The target is a DUF3426 domain-containing protein from an unclassified Chloroflexota bacterium, possibly just one domain of it. The site lies mostly on β-strands, with a loop and a short helical stretch alongside, and the binder is a nanobody.

Target sequence: MQVFGQRSHHEPDLKYFVLPPYEIPDLIVTGGVVVENRGNAPANNVKIVLEYDDADAIKIHHLQVVSDVEYILRGGGERQSFATLRVRRLEPGKRLVIYYSGPRPIQPRVVVTNYEGAT

Starting nanobody: QVQLQESGGGLVQAGGSLRLSCAASGRTDDIVRMGWFRQAPGTEREFVAAISVDFGTTYYADSVKGRFTISIDKAKNTVYLQMNSLKPEDTAVYYCAAREAESSGKSYDYWGQGTQVTVSS

Predicted structure:
Amino acid sequence: MQVFGQRSHHEPDLKYFVLPPYEIPDLIVTGGVVVENRGNAPANNVKIVLEYDDADAIKIHHLQVVSDVEYILRGGGERQSFATLRVRRLEPGKRLVIYYSGPRPIQPRVVVTNYEGAT
Amino acid sequence: QVQLQESGGGLVQAGGSLRLSCAASGRTDDIVRMGWFRQAPGTEREFVAAISVDFGTTYYADSVKGRFTISIDKAKNTVYLQMNSLKPEDTAVYYCAAREAESSGKSYDYWGQGTQVTVSS
């Protein structure tokens, strides 16, 4: 029987979810975003953009990417309302975990895109 | 490096319309916001409109809300400013600006040369 829902083509399938905030009492609030390729083909030229709702109201004290995948991170520091993360190639089943922390809960907007080639 | 090239300025009668364009070229992958500023003689440069490249969120100065519309064609790295119901006080040099994720506060990293908009009575 053909597996219902199985794709006849190999495709990347980038998904993300936002981790619930975790408060360390009297110290810090942490959060994170997980980005993963749930597809059956590599995702190429992956770009992850995080935007914090109001640069004056939300300051990131720490942004750390934890991954066994090579990446280029720009932004995400103090007084920066955006972070971009670029990954040349994200294999099926691989993921990135982006941690952030600050004095209050942070709820970033997230966009994940990829580009499989031009021409 | 990112280069910004504006076009579409000119002379128009009050009540008229103009559309400005700003094409970005170079290393545009990490541009997160693009926008328009303007400066009339004897005044400080003022914010007009901006758009978040990846989220599509638009921002407008109160003086132009309802009259100006910013949009983006991300495939062409081009931002547009549709200016309707123009008034003499809209007369200024309009500058395109772009910012990267590493920019702080209200900073913009790249600026165009400006295009003159003149609104006559």

On the target, hydrophobic V49, F82 and V111 sit among basic K47, R74, R79, R86 and R109 and acidic E51 and D54. Numbering runs sequentially along each chain rather than by an antibody scheme, and both chains have a D54. All structures and binding effects here are predicted by computation, not measured in a laboratory.

Round one makes two CDR1 swaps, D29Y and V32P. Binder D29 rests on target R86 and hydrogen-bonds through its backbone to target K47, while V32 lies against target F82. With both applied, binding is predicted to be maintained. Y29 keeps those contacts and also leans on K47, and P32 still meets F82, probably because neither role requires the original side chain. The starting nanobody remains the working design, which is replaced only when a variant improves on it.

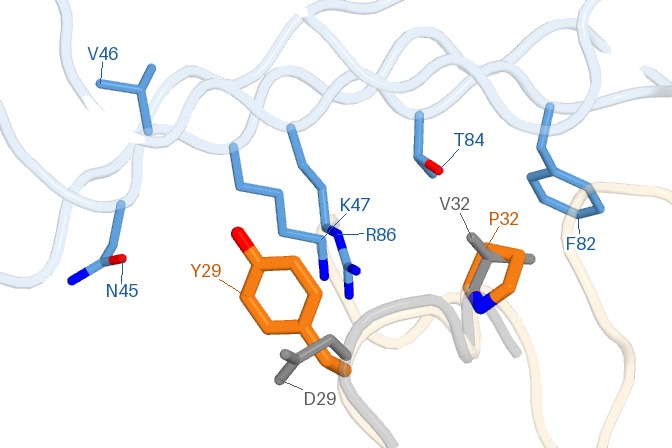
D29Y and V32P near target K47, F82 and R86, with old side chains gray, new ones orange and target residues blue. Each close-up shows one of several predicted models, with close polar atoms joined by dashes; only those that persist from model to model count as bonds in the text.

Round two tries D30P in CDR1 and D54T in CDR2. Binder D30 forms salt bridges with target R74 and R86; binder D54 pairs with target K47 and touches V49. The predicted result is a large loss. No reliable pose emerges, plausibly because two acids facing basic residues disappear together.

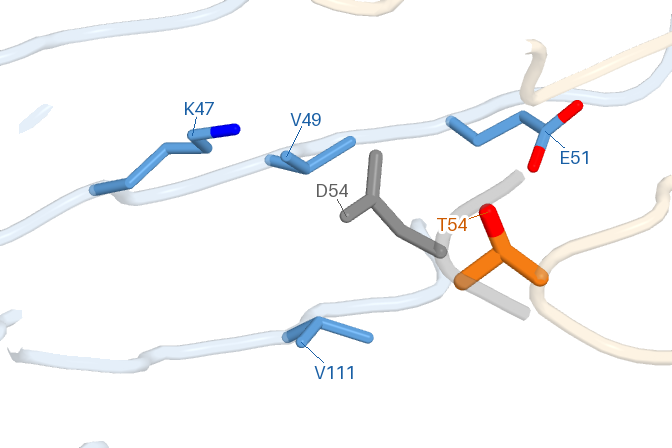
Binder D54T beside target K47, V49, E51 and V111.

Round three combines D30E and V32F, changing the partners of the target's R74–R86 pair and F82. Modelled affinity is far lower than the working design's, and the placement is uncertain. Charge is conserved, so the added length or bulk may be responsible.

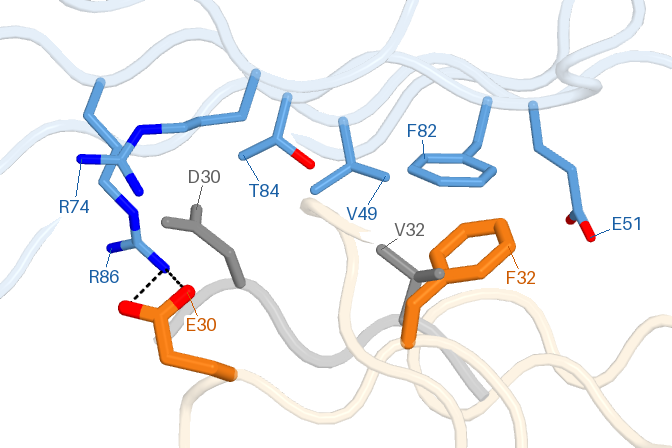
D30E and V32F with target R74, F82 and R86.

Round four revisits those contacts with D30E and V32S. The computed outlook is strongly negative, with no dependable pose. Serine would offer target F82 little nonpolar surface, though the glutamate could equally be at fault.

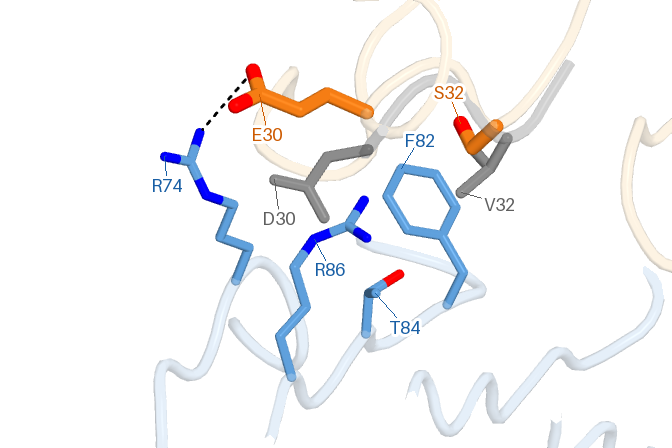
D30E and V32S with target R74, F82, T84 and R86.

Round five brings S52F in CDR2 and S104Q in CDR3. S52 grazes target E51 and F82, and S104 rests on target R79. The target is predicted to be engaged far less well. The pose is unresolved, but a phenyl ring may simply not fit at position 52.

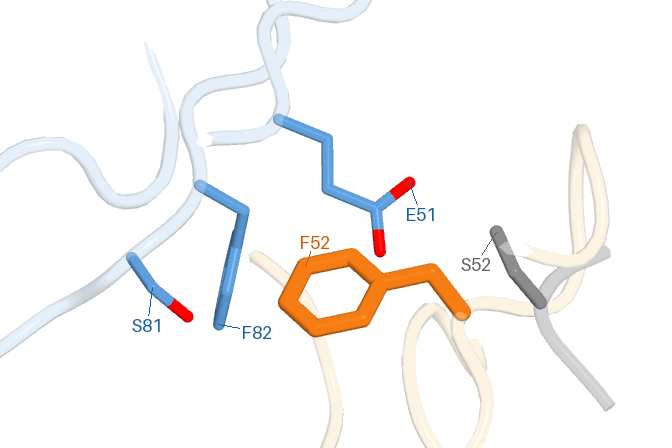
S52F near target E51, S81 and F82.

Round six pairs D30E, at the bridges to target R74 and R86, with S103D in CDR3, where serine just brushes target R79 and Q80. The modelled interaction suffers, though less than in the other D30E pairings. Without a trustworthy pose, contacts cannot explain the difference.

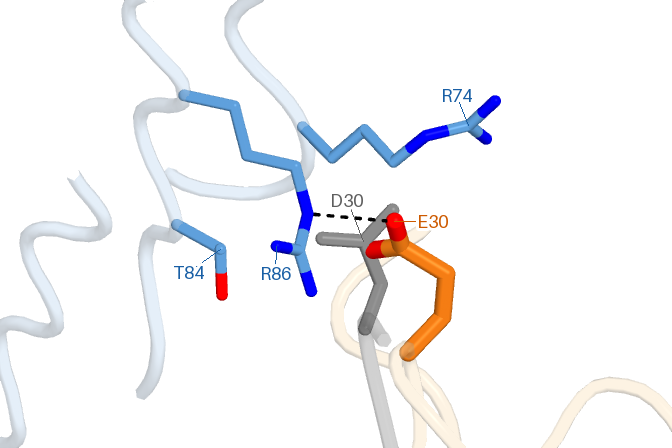
D30E beside target R74, T84 and R86.

Round seven tests V32I and S104Q, whose original residues lie against target F82 and R79 respectively. With these applied, binding is expected to be reduced. The nanobody has no clear placement; perhaps one of these positions tolerates little extra bulk.

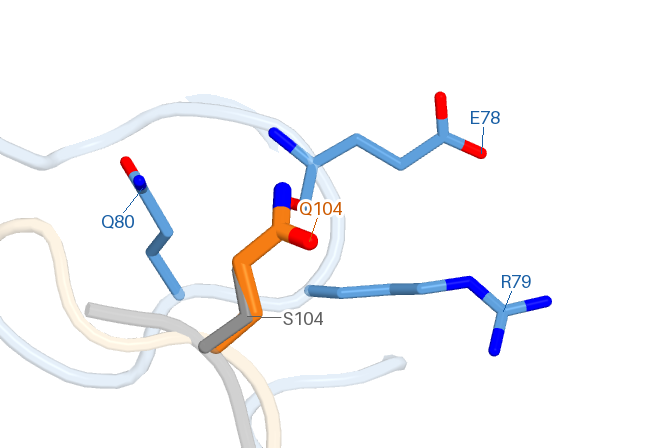
S104Q by target E78, R79 and Q80.

Round eight makes D54N and E102V. Binder D54 pairs with target K47, while E102 in CDR3 lies along target R74 and bonds through its backbone to target Q80. The prediction is a heavy loss, with no settled pose. Asparagine keeps roughly aspartate's shape, so lost charge is a reasonable suspect, at either position.

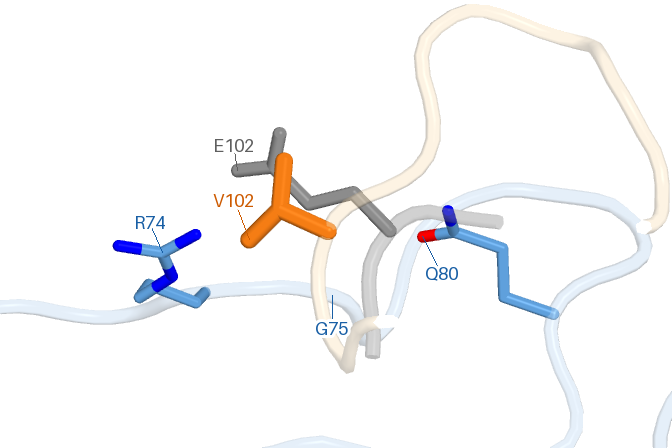
E102V near target R74, G75 and Q80.

Round nine introduces F55H and S103F. F55 in CDR2 covers target V49, E51, R109, V110 and V111, whereas S103 only skims the target's loop. Predicted affinity is much lower, and the geometry is unclear. Histidine may be too polar for that partly hydrophobic patch, although the new ring at 103 could also interfere.

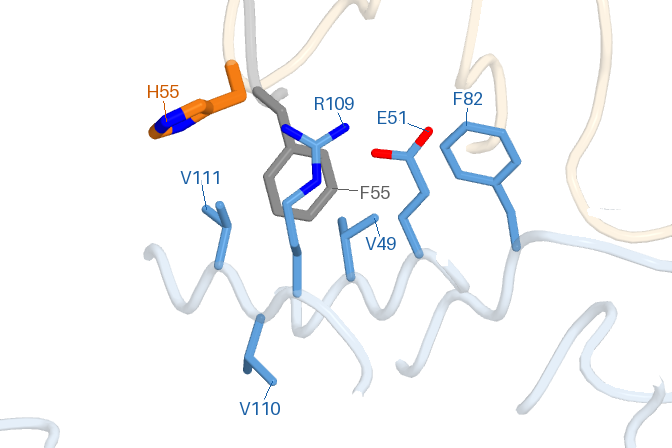
F55H, laid onto the earlier design's pose, with target V49, E51, R109 and V111.

Round ten makes V32L, at the contact with target F82, and T57G in CDR2, where threonine hydrogen-bonds to target R109. The computed outlook is sharply negative, and no convincing pose appears. Glycine may loosen the loop and forfeit that bond, while leucine may crowd F82.

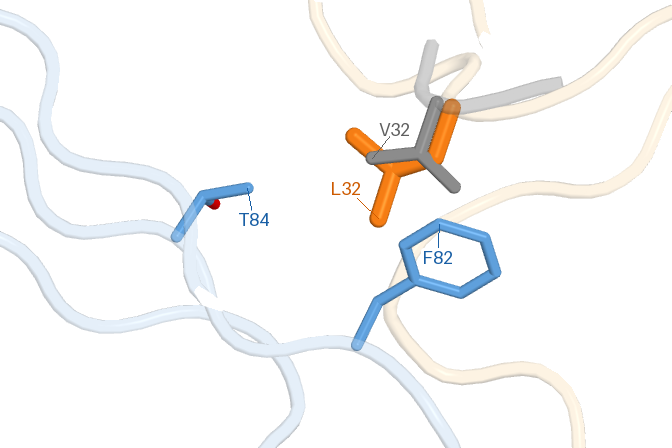
V32L beside target F82 and T84.

Round eleven combines S52N, at the light contact with target E51 and F82, and F55Q, over the target's V49–V111 patch. Engagement is predicted to be far poorer than with the working design. The pose is uncertain, but two polar amides could be costly to bury here.

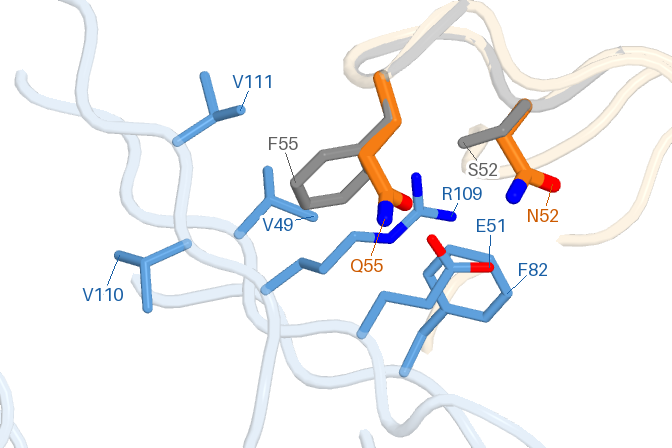
F55Q and S52N, laid onto the earlier design's pose, with target V49, E51, F82 and R109.

Round twelve tries F55V and K106R. F55 spans that same patch, and K106 in CDR3 has no steady target contact. The modelled interaction benefits, and this becomes the working design. V55 touches target E51 and R109, and R106 just reaches target D54. Binder S52 and T57 gain hydrogen bonds to target E51, and S52 settles against target F82. A smaller nonpolar residue may let CDR2 sit closer, though the two swaps cannot be credited separately.

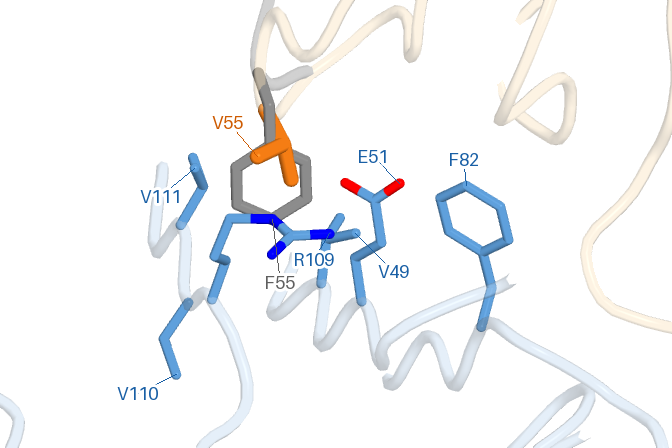
F55V with target V49, E51, F82, R109 and V111.

Round thirteen makes I31H and S103L. I31 in CDR1 has no consistent target contact, and S103 grazes target Q80. With both applied, predicted binding is greatly reduced and the pose becomes unreliable. Such sparse contacts do not explain the loss; altered loop shape is one possibility.

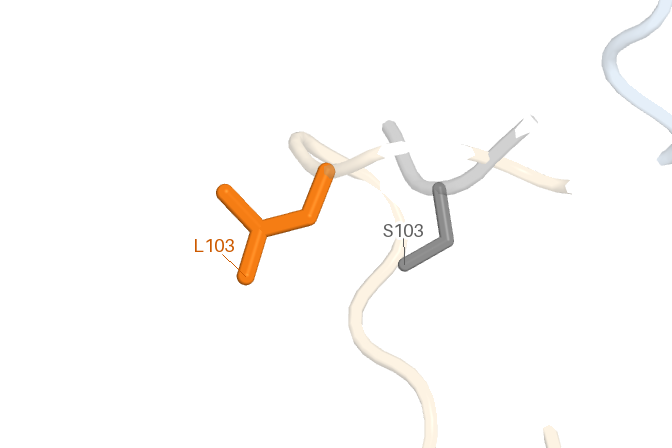
S103L, laid onto the earlier design's pose, with no target residue close enough to draw.

Round fourteen tests D30G and R33I in CDR1. D30 bridges target R74 and R86, while R33 bridges target E51 and D54 and lies on F82. The computed verdict is a large loss, with no firm placement. Removing salt bridges to both basic and acidic patches is the likely cause.

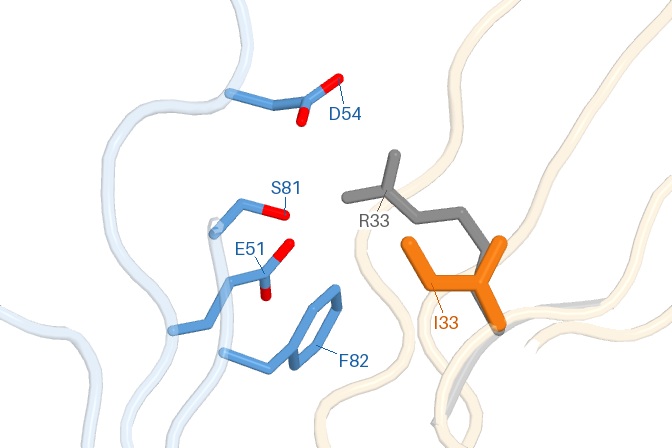
R33I, laid onto the earlier design's pose, with target E51, D54 and F82.

Round fifteen pairs S52L with R106T. S52 now bonds to target E51 and touches F82, and R106 brushes target D54. Expected affinity is far lower, and the pose is undefined. Leucine cannot make serine's side-chain hydrogen bond and, like phenylalanine and asparagine earlier, may be too large.

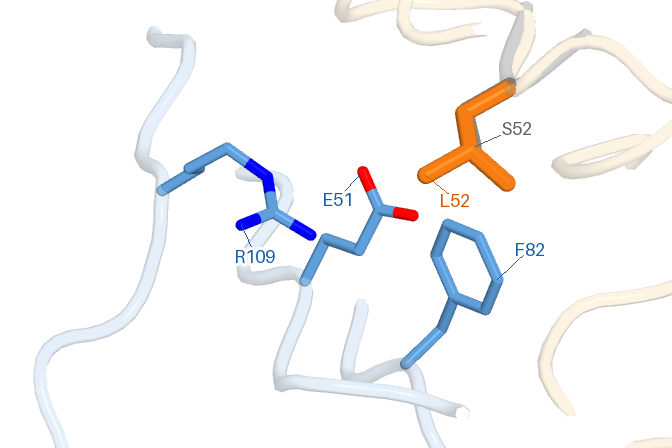
S52L, laid onto the earlier design's pose, with target E51, F82 and R109.

Round sixteen brings V55D and S104E. V55 sits against target E51 and R109, while S104 lightly contacts target R79 and Q80. The predicted outlook is strongly negative, with no credible pose. An aspartate at 55 would lose nonpolar packing and could repel E51, despite the nearby arginine.

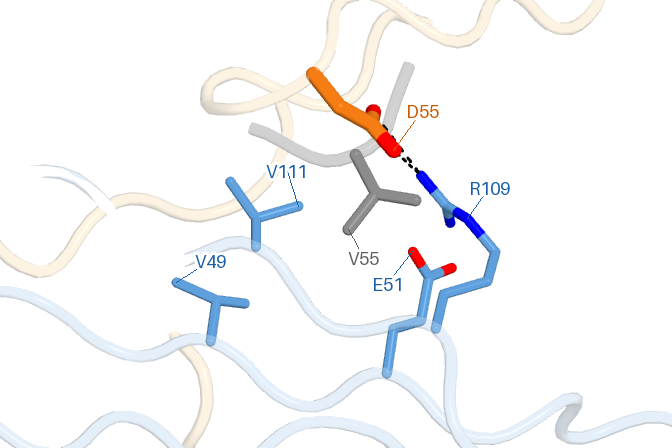
V55D among target V49, E51, R109 and V111.

Round seventeen makes V32S and E102L. V32 meets target F82, and E102 contacts target R74 and Q80. The target is engaged far less well in the model. Both replacements keep those contacts, and CDR3 gains others to target D54 and S81, but binder D29 loses its bond to target K47 and D30 its bridge to target R86. A shifted CDR1, or less negative charge beside R74, may outweigh the gains.

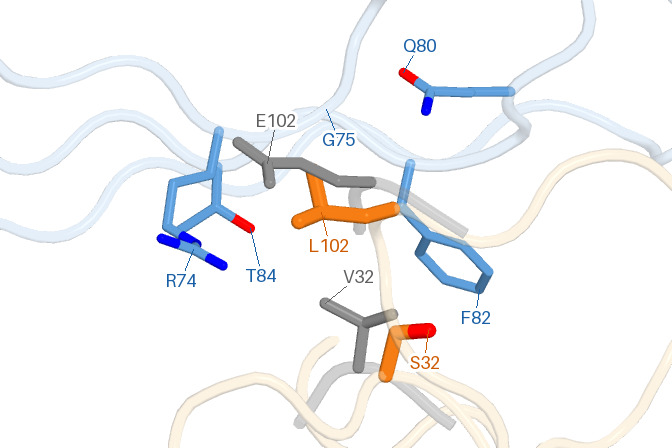
E102L and V32S with target R74, Q80 and F82.

Round eighteen tries D30W and Y59R. D30 pairs with target R74 and R86, and Y59 in CDR2 hydrogen-bonds to target E51. The predicted interaction benefits, so both swaps enter the working design. W30 spreads across target I72, R74, T84 and R86, while R59 only grazes target D54. Binder D29's bond to target K47 and A101's contact with target F82 disappear. Broad aromatic packing against the arginines may compensate for the lost salt bridges, but the gain could come from R59.

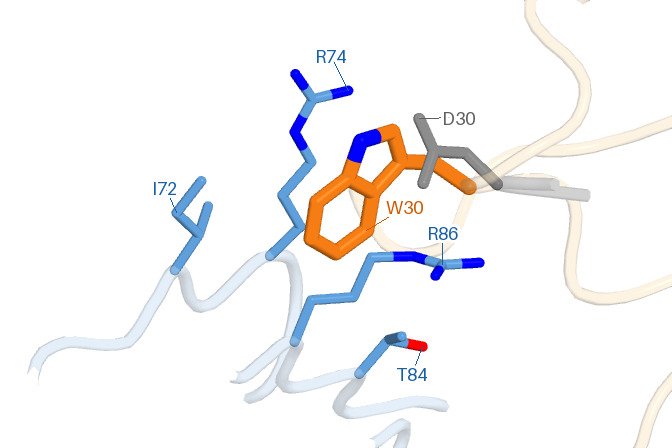
D30W with target I72, R74, T84 and R86.

Round nineteen combines W30D with A101V. W30 covers the surface just described, and A101 in CDR3 touches target R74. With these applied, binding is predicted to be enhanced, and both are kept. D30 recovers its salt bridges, V101 contacts target R74, F82 and A83, and binder R99 gains a bridge to target D54. Valine probably fills space that alanine leaves open, although its effect is not isolated.

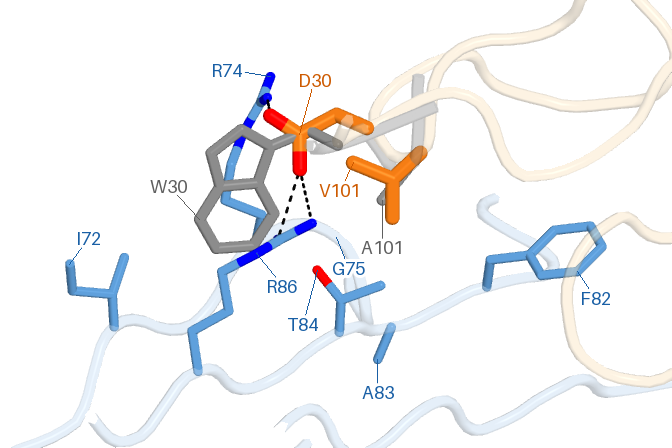
A101V and W30D with target R74, F82, A83 and R86.

This is the best design overall. It differs from the start by F55V, Y59R, A101V and K106R, has a confidently modelled interface, and is predicted to bind far better.

Final nanobody: QVQLQESGGGLVQAGGSLRLSCAASGRTDDIVRMGWFRQAPGTEREFVAAISVDVGTTRYADSVKGRFTISIDKAKNTVYLQMNSLKPEDTAVYYCAAREVESSGRSYDYWGQGTQVTVSS

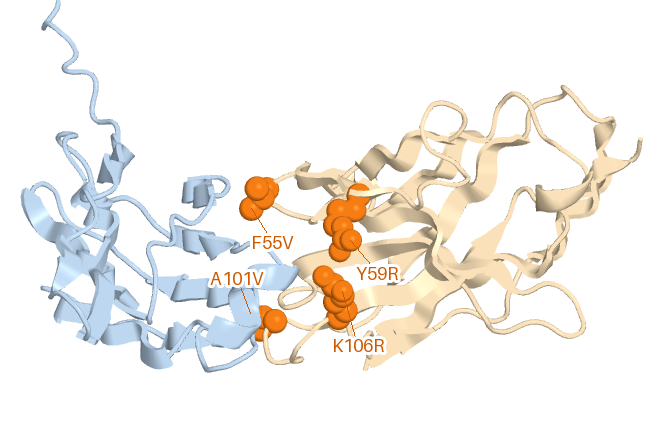
The whole final complex, with the target pale blue, the binder pale orange and side chains that differ from the start as orange spheres.

The predictions favor compact packing around target F82, surrounded by complementary charges. Binder V32, S52 and V101 meet that ring alongside R33, while a modest nonpolar residue at 55 lies against target E51, R109 and V111. Small hydroxyl-bearing residues at binder 52 and 57 supply hydrogen bonds to target E51. Acids at binder 30, 100 and 102 suit target R74, with D30 also reaching R86, and an acid at binder 54 suits target K47. Binder R33 pairs with target E51, and arginines at 59, 99 and 106 gather around target D54.

Because swaps always come in pairs, the preferences at single positions remain inferences. Tryptophan at binder 30, and tyrosine at 29 with proline at 32, appear tolerated. The predictions argue against enlarging binder 32, 52, 103 or 104, placing polar residues at 32 or 55, lengthening the acid at 30, or removing charged partners without supplying substantial packing in return.